# Reading mutations in a minibinder against a thioredoxin-like protein

The target is a thioredoxin-like fold domain-containing protein from Candidatus Hakubella thermalkaliphila.

Target sequence: MVVKVFWQERCPNCPQAKALGERLEEEGLQVEYWDVRMVSGLTEAILHDVMSTPSVVLVDENEQELAAWRSTTPSYHEVRKLLVD

Starting binder: FEEFARRFGRAFAEDVEKVPVEQDLPLARRHLQGAKRYLLRNEGVASREMIETLARIALTLAEEKRARQ

Modelled complex:
């Protein structure tokens, strides 16, 4: 299970998404940060249908989407709730 | 795919000249989303490698425009 954080420069709400990612890493979760200005990050975003930042996508071990928060940052509680299941 | 990638690049290059630098990434995402949909419908697959190739084209063209300022 991986949490993908999509971010970019000139993004006033992206620091919140990065802070969420850092909190989840502290809890032992695998978190990836994707800069959509880079080829790798843009590629990842398109594969997950992410059209805006910030966005957070939760995937399983097969890269299948379990949840997504597009154009927003979920609360820590919202993410943790899905992980308990 | 090579022919499609060339058409993608020409279309994006034309459109990127019409927008400010700050709008190049939103434009690229729209063109890439459209390309992904086309590949899925017409070739049955839009692989990571195909999308990466197109993303590289779009970002290169956007950077070349910015360099011409």
């Amino acid at each position: 299970m991986v949490v993908k954080v999509f971010w970019q420069e000139r993004c006033p709400n992206c620091p919140q998404a990065k802070a969420l990612g850092e909190r989840l890493e502290e809890e032992g979760l695998q978190v990836e940060y994707w800069d959509v200005r880079m080829v790798s990050g843009l590629t990842e975003a398109i594969l997950h249908d992410v059209m805006s930042t910030p966005s957070v996508v939760l995937v399983d071990e097969n890269e299948q989407e379990l949840a997504a928060w597009r154009s927003t940052t979920p609360s820590y509680h919202e993410v943790r709730k899905l992980l308990v299941d | 795919f090579e022919e499609f990638a060339r058409r993608f690049g020409r279309a994006f290059a034309e459109d990127v000249e019409k927008v400010p630098v700050e709008q190049d990434l939103p434009l690229a995402r729209r063109h890439l989303q459209g390309a992904k949909r086309y590949l899925l419908r017409n070739e049955g697959v839009a692989s990571r490698e195909m999308i990466e190739t197109l993303a590289r084209i779009a970002l290169t063209l956007a950077e070349e425009k910015r360099a011409r300022q």

All structures and binding changes here are computed predictions, and none has been checked by measurement.

## Mutant 1: p.Glu22Asp/p.Ala46Gly

If p.Glu22Asp/p.Ala46Gly goes into the binder, is the complex more or less stable?

Result: About equally stable, by prediction. Binder Glu22, in helix 2, only grazes target Arg10, and binder Ala46, in a loop, only grazes target Leu47. The shorter replacements lose these touches, which apparently matter little. The starting design remains the current lead.

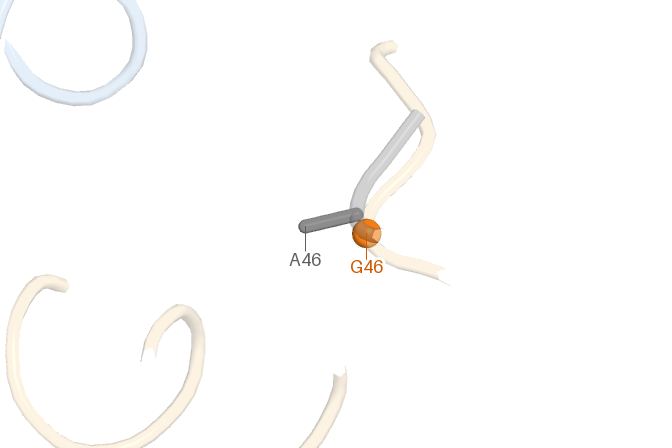
Binder p.Ala46Gly, with no target residue near enough to draw; close-ups show old side chains in gray, new ones in orange and target residues in blue. Throughout, dashed lines are the polar contacts of just the one model drawn; the discussion ignores those that don't recur across predictions.

## Mutant 2: p.Arg30Val/p.Gln33Met

Suppose p.Arg30Val/p.Gln33Met is introduced into helix 2. What happens to binding?

Result: Probably little change. Binder position 30 brushes target Met51 as either arginine or valine. Binder Gln33 rests against Met51, and methionine extends that contact to target Ile46 and Asp49. The wider contact brings no evident gain, and neither mutation is kept.

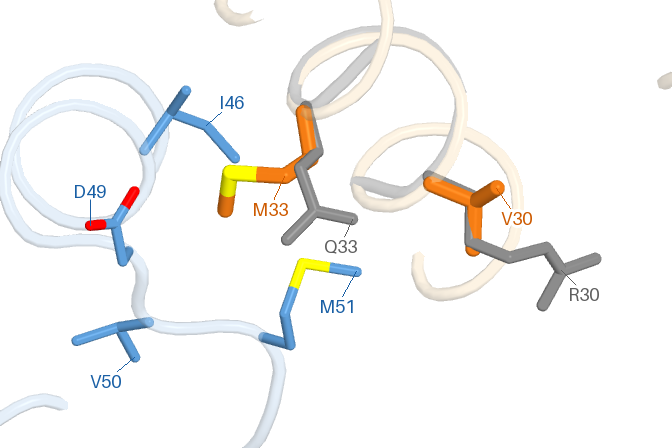
Binder p.Arg30Val/p.Gln33Met beside target Ile46, Asp49, Val50 and Met51.

## Mutant 3: p.Ala11Ser/p.Arg29Met

What is your best estimate: does p.Ala11Ser/p.Arg29Met strengthen, weaken or preserve binding?

Result: It strengthens binding, by this estimate. Binder position 11, in helix 1, stays clear of the target. Binder Arg29, in helix 2, lies against target Leu42, Ile46 and Met51 and hydrogen-bonds to the Met51 backbone. Met29 gives up that bond and Ile46, packing instead against target Val36, Leu42 and Met51. Binder Glu52 also loses its packing with target Thr43.

An uncharged, flexible chain may suit this greasy patch better than arginine, though the mutation is not tested alone. The pair becomes the current lead.

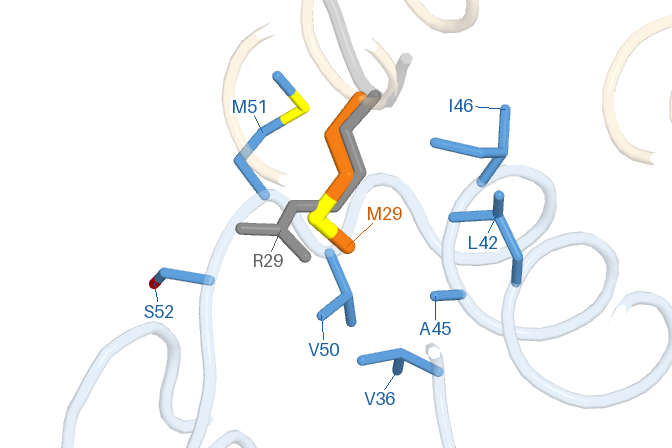
Binder p.Arg29Met among target Val36, Leu42, Ile46 and Met51.

## Mutant 4: p.Val19Ile/p.Asp24Ala/p.Glu43Arg

Does p.Val19Ile/p.Asp24Ala/p.Glu43Arg compromise binding?

Result: It doesn't; predicted binding strengthens. Binder positions 19, in a loop, and 43, in helix 2, have no lasting target contact before or after. Ala24, also in helix 2, forfeits the aspartate's salt bridge with target Arg37, which pairs with binder Glu63 instead. Binder Leu25 and Met29 both slip off target Val36. These shifts do not clearly explain the gain. All three mutations join the current lead.

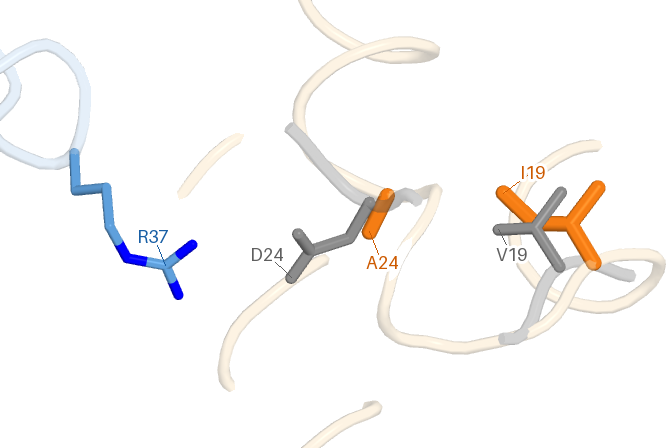
Binder p.Val19Ile/p.Asp24Ala, with target Arg37.

## Mutant 5: p.Ser11Ala/p.Gln33Met/p.Leu59Met

With p.Ser11Ala/p.Gln33Met/p.Leu59Met in the binder, is the complex more or less stable?

Result: About equally stable in the model. Binder Met33 again spreads over target Ile46, Asp49 and Met51. In helix 3, binder Leu59 covers target Arg37, Met38, Val39 and Leu42; methionine, similarly hydrophobic, keeps all but Met38. Smaller packing contacts return elsewhere, while binder Glu63 loses its salt bridge.

Restoring the noncontacting Ala11 shows no obvious cost, hinting that Met29 drives the gain in mutant 3. The current lead is unchanged.

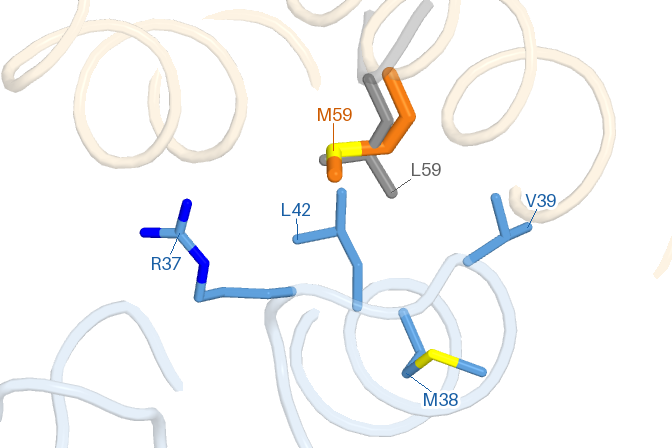
Binder p.Leu59Met against target Arg37, Met38, Val39 and Leu42.

## Mutant 6: p.Leu32Phe/p.Ala55Trp

Suppose the binder receives p.Leu32Phe/p.Ala55Trp. What happens to binding?

Result: It probably weakens sharply. In the current lead, binder Leu32 in helix 2 sits against target Leu42 and Ile46, and binder Ala55 in helix 3 meets the same Leu42. The mutant yields no reliable bound arrangement, so its contacts are unknown. Aromatic rings plausibly overfill this closely fitted spot, and the pair is dropped.

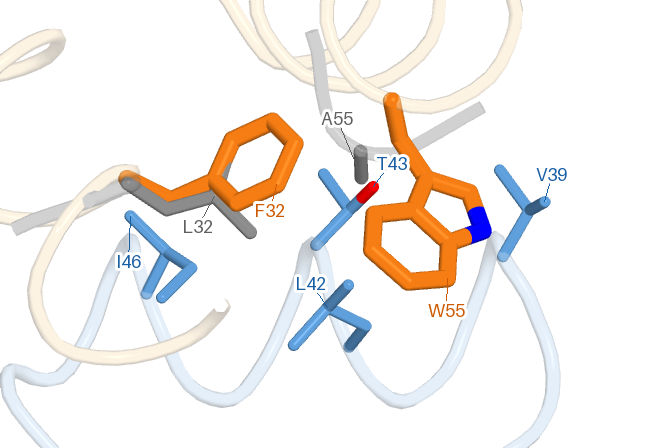
Binder p.Leu32Phe/p.Ala55Trp near target Val39, Leu42, Thr43 and Ile46.

## Mutant 7: p.Arg56Pro/p.Leu59His

Would you estimate that p.Arg56Pro/p.Leu59His strengthens, weakens or preserves binding?

Result: It weakens binding greatly, by this estimate. Binder Arg56 and Leu59 both lean on target Val39 from helix 3, and after mutation the binder cannot be placed with confidence. Proline tends to disrupt helices, and histidine brings a polar ring to a largely hydrophobic contact. Either could be responsible, and neither is kept.

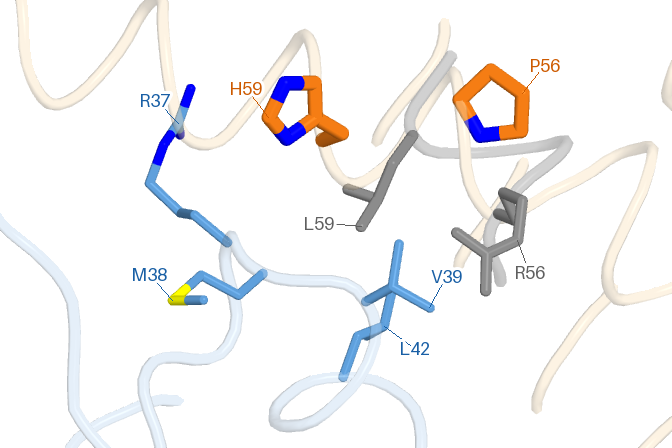
Binder p.Arg56Pro/p.Leu59His laid onto the earlier design's pose, beside target Arg37, Met38, Val39 and Leu42.

## Mutant 8: p.Gln33Met/p.Ala55Pro

Is binding compromised by p.Gln33Met/p.Ala55Pro?

Result: Yes, predicted binding is compromised. Binder Met33 makes its familiar contacts with target Ile46, Asp49 and Met51. Binder Pro55 keeps alanine's contact with target Leu42 and adds Thr43, while binder Met29 regains target Val36.

Since Met33 appears in two neutral mutants, proline is the likelier cause: it lacks the backbone hydrogen that helps hold a helix together. The current lead stands.

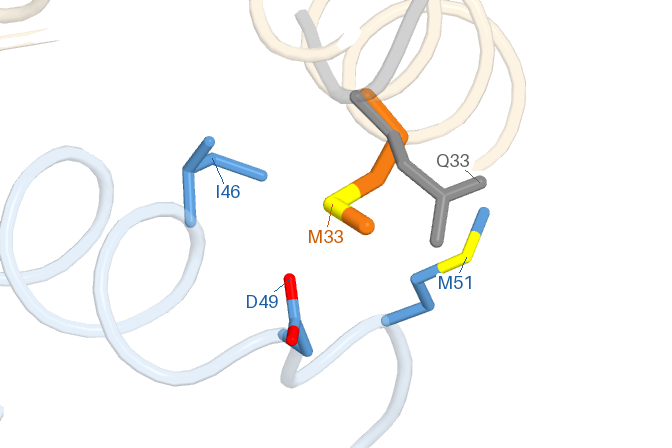
Binder p.Gln33Met beside target Ile46, Asp49 and Met51.

## Mutant 9: p.Leu32Tyr/p.Ala55Met

If p.Leu32Tyr/p.Ala55Met goes in, does the complex become more or less stable?

Result: Much less stable, by prediction. Binder Leu32 and Ala55, which share target Leu42, both grow again, and no dependable pose emerges. As in mutant 6, crowding is a reasonable inference, and tyrosine adds a hydroxyl that would be costly to bury. Both mutations are discarded.

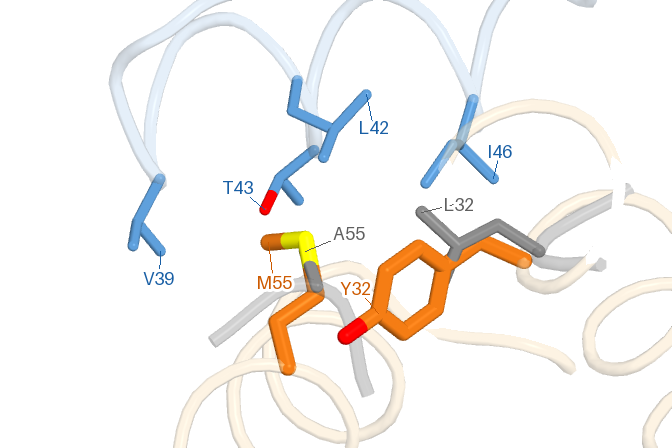
Binder p.Leu32Tyr/p.Ala55Met near target Val39, Leu42, Thr43 and Ile46.

## Mutant 10: p.Met29Tyr/p.Ile51Asp

Suppose p.Met29Tyr/p.Ile51Asp is introduced. How does binding respond?

Result: It likely weakens a great deal. Binder Met29 normally contacts target Leu42 and Met51, while binder Ile51, in helix 3, covers target Thr43, Ile46 and Leu47. The mutant's placement is too uncertain to read. Aspartate would put a charge against nonpolar side chains, and tyrosine may be too rigid or bulky for position 29. The current lead stays.

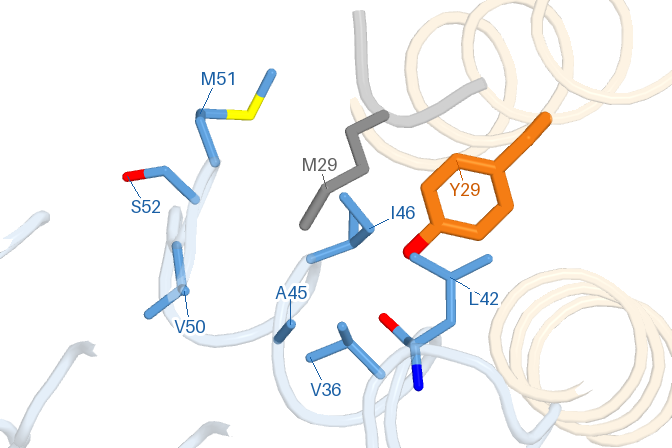
Binder p.Met29Tyr laid onto the earlier design's pose, among target Val36, Leu42, Ile46 and Met51.

## Mutant 11: p.Gly9Arg/p.Glu52Trp

By your best estimate, does p.Gly9Arg/p.Glu52Trp strengthen, weaken or preserve binding?

Result: It strengthens binding, by this estimate. In helix 3, binder Glu52 only skims target Val39 and Thr43, whereas Trp52 settles against Val39. Binder Arg30 loses contact with target Met51, and binder Glu63 its salt bridge with target Arg37.

The broad ring may help by covering the hydrophobic valine. Binder position 9 makes no steady target contact, but replacing glycine could stabilize helix 1, so credit cannot be assigned. Both mutations enter the current lead.

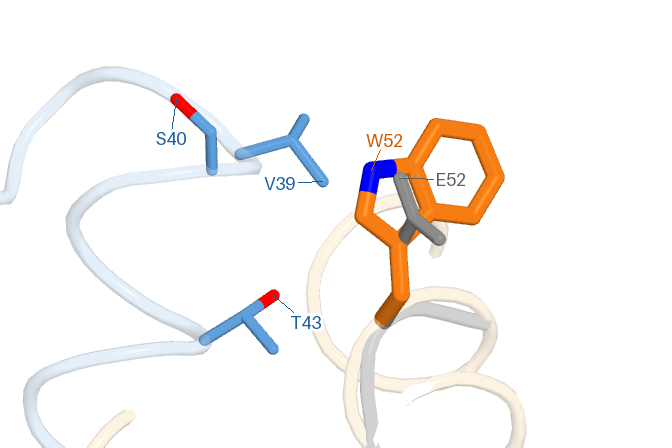
Binder p.Glu52Trp beside target Val39, Ser40 and Thr43.

## Mutant 12: p.Leu32Trp/p.Trp52Phe

Can you tell whether p.Leu32Trp/p.Trp52Phe compromises binding?

Result: Yes, predicted binding is severely compromised. The mutant enlarges binder Leu32, over target Leu42 and Ile46, and shrinks binder Trp52, over target Val39. No trustworthy pose results. Earlier losses with rings at position 32 cast suspicion on Trp32, leaving the effect of Phe52 unknown. Neither is carried forward.

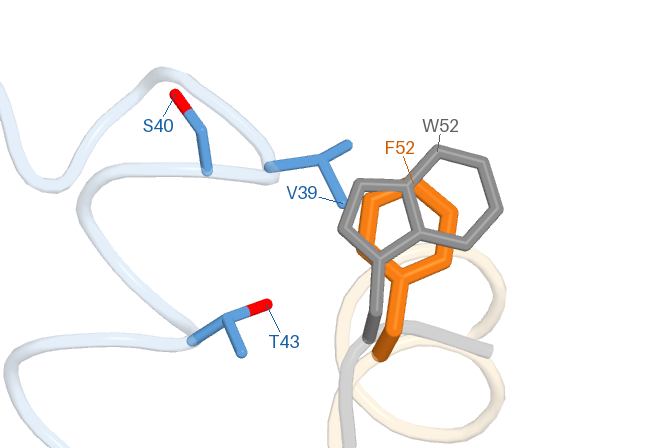
Binder p.Trp52Phe beside target Val39, Ser40 and Thr43.

## Mutant 13: p.Met29Trp/p.Arg66Gln

Once p.Met29Trp/p.Arg66Gln is in the binder, is the complex more or less stable?

Result: Far less stable in the model. Binder Trp29 keeps target Leu42 and Met51, adds Val36, Ile46 and Ser52, and hydrogen-bonds to the Val50 backbone. In helix 3, binder Gln66 removes the positive charge that Arg66 holds near target Arg37.

Both changes look helpful, so the contacts do not explain the loss. Accommodating the large ring may strain the fit. The current lead is retained.

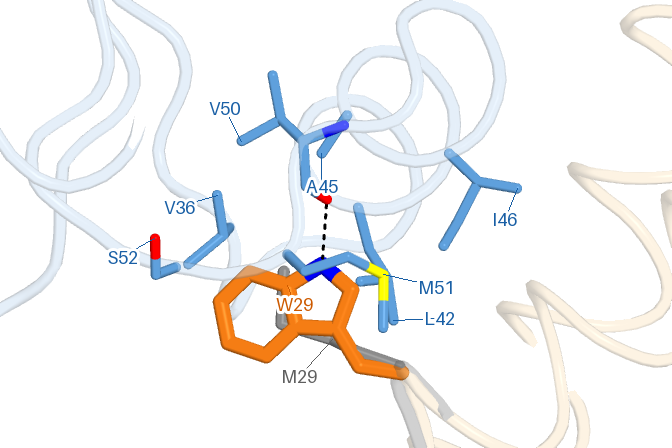
Binder p.Met29Trp among target Val36, Leu42, Ile46, Val50, Met51 and Ser52.

## Mutant 14: p.Leu32Phe/p.Leu59Ile

Suppose the binder carries p.Leu32Phe/p.Leu59Ile. What becomes of binding?

Result: It probably weakens substantially. Binder Ile59 keeps target Met38, Val39 and Leu42 and adds Arg37, but binder Phe32 holds only target Ile46, losing Leu42. Binder Leu25 also leaves Leu42, and binder Lys36 loses its hydrogen bond to the target Leu47 backbone.

Gains elsewhere, including the salt bridge from binder Glu63 to target Arg37, do not compensate. A ring at position 32 again seems to disturb the fit, although Ile59 may contribute. The pair is set aside.

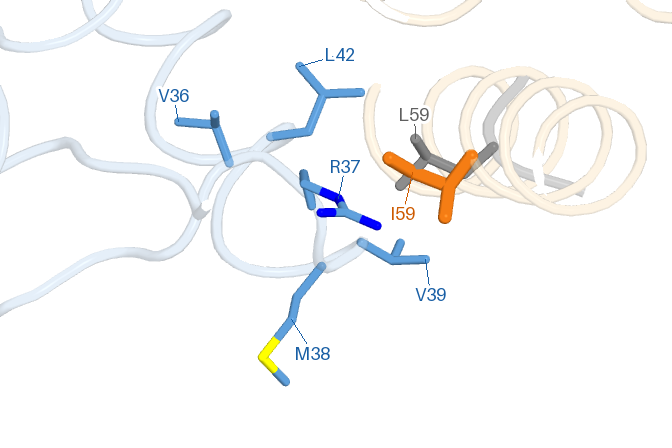
Binder p.Leu59Ile against target Arg37, Met38, Val39 and Leu42.

## Mutant 15: p.Met29Glu/p.Arg66Glu

What is your estimate for p.Met29Glu/p.Arg66Glu: is binding strengthened, weakened or preserved?

Result: Weakened, by this estimate. Binder Glu66 turns a like-charge encounter with target Arg37 into a salt bridge, and binder Gln33 picks up target Ile46. Binder Glu29, however, keeps only target Met51 and loses Leu42. Trading hydrophobic packing for a charge there probably costs more than the salt bridge returns. The current lead holds.

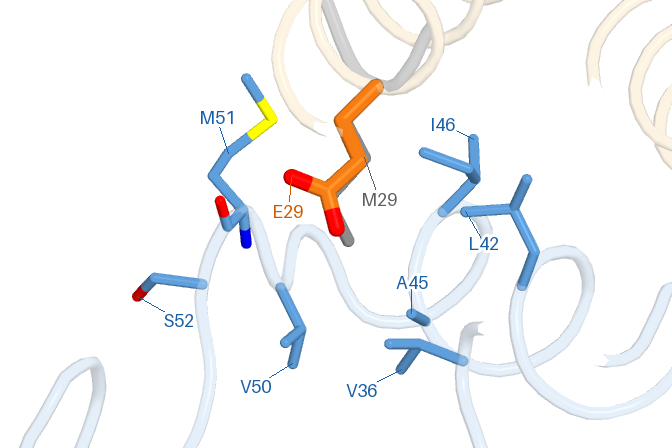
Binder p.Met29Glu among target Val36, Leu42, Ile46 and Met51.

## Mutant 16: p.Leu32Val/p.Lys36Asn

Does p.Leu32Val/p.Lys36Asn compromise binding?

Result: Yes, predicted binding drops steeply. Binder Lys36, in helix 2, hydrogen-bonds to the backbone of target Ile46 and Leu47 and forms a salt bridge with target Asp49. The shorter, neutral Asn36 keeps only packing against Ile46. Binder Val32 also retains Ile46 but loses target Leu42, as does binder Leu25.

A new hydrogen bond from binder Gln33 to target Asp49 is not enough to compensate. Both replacements plausibly lack the necessary reach, and neither is kept.

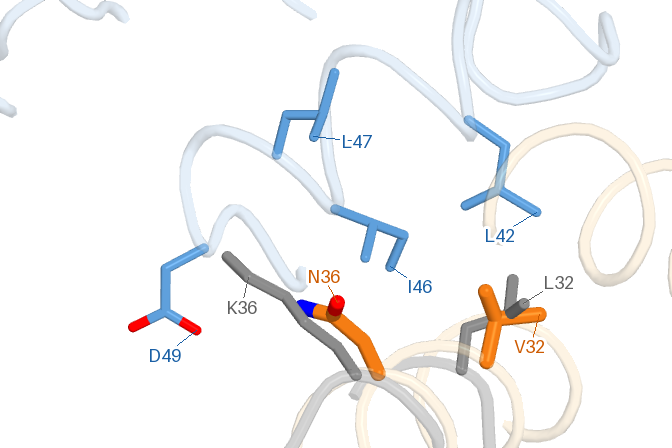
Binder p.Leu32Val/p.Lys36Asn beside target Leu42, Ile46, Leu47 and Asp49.

## What this target wants from a binder

The best design overall is mutant 11, carrying p.Gly9Arg/p.Ala11Ser/p.Val19Ile/p.Asp24Ala/p.Arg29Met/p.Glu43Arg/p.Glu52Trp. It is predicted to bind far better than the starting design, through a confidently modelled interface.

Final binder: FEEFARRFRRSFAEDVEKIPVEQALPLAMRHLQGAKRYLLRNRGVASREMIWTLARIALTLAEEKRARQ

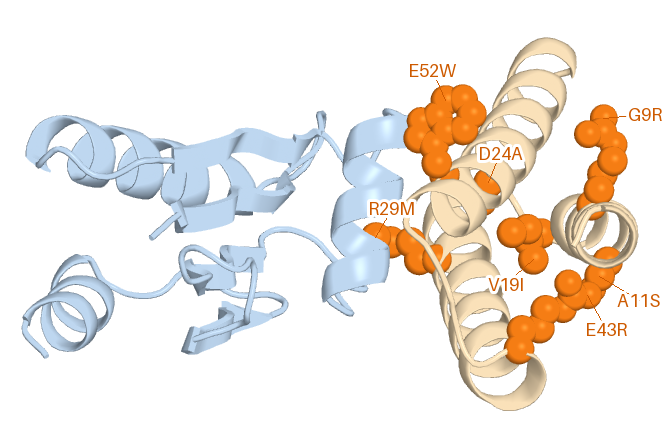
The final complex, with the target in pale blue, the binder in pale orange and side chains that differ from the start as orange spheres.

The predictions favor a close hydrophobic fit of binder helices 2 and 3 around target Val39, Leu42, Ile46 and Met51. Binder Leu25, Met29, Leu32, Ala55 and Leu59 surround target Leu42, while binder Ile51 covers target Thr43 and Ile46. Binder position 29 does best with flexible methionine, 32 with leucine and 55 with small alanine. Position 59 appears to tolerate methionine, and 52 has room for tryptophan over target Val39.

Alongside this patch, the favored design keeps long, positive side chains: binder Lys36 reaches target Asp49 and the nearby backbone, and binder Arg48 pairs with target Glu44.

The predictions argue against rings at binder positions 29 and 32, bulk at 55, acids at 29 and 51, shortening 32 and 36, and proline in helix 3. Because mutations always come in groups, these are inferences. Extra contacts alone are a poor guide, and mutants that keep target Leu42 snugly covered without crowding it fare best.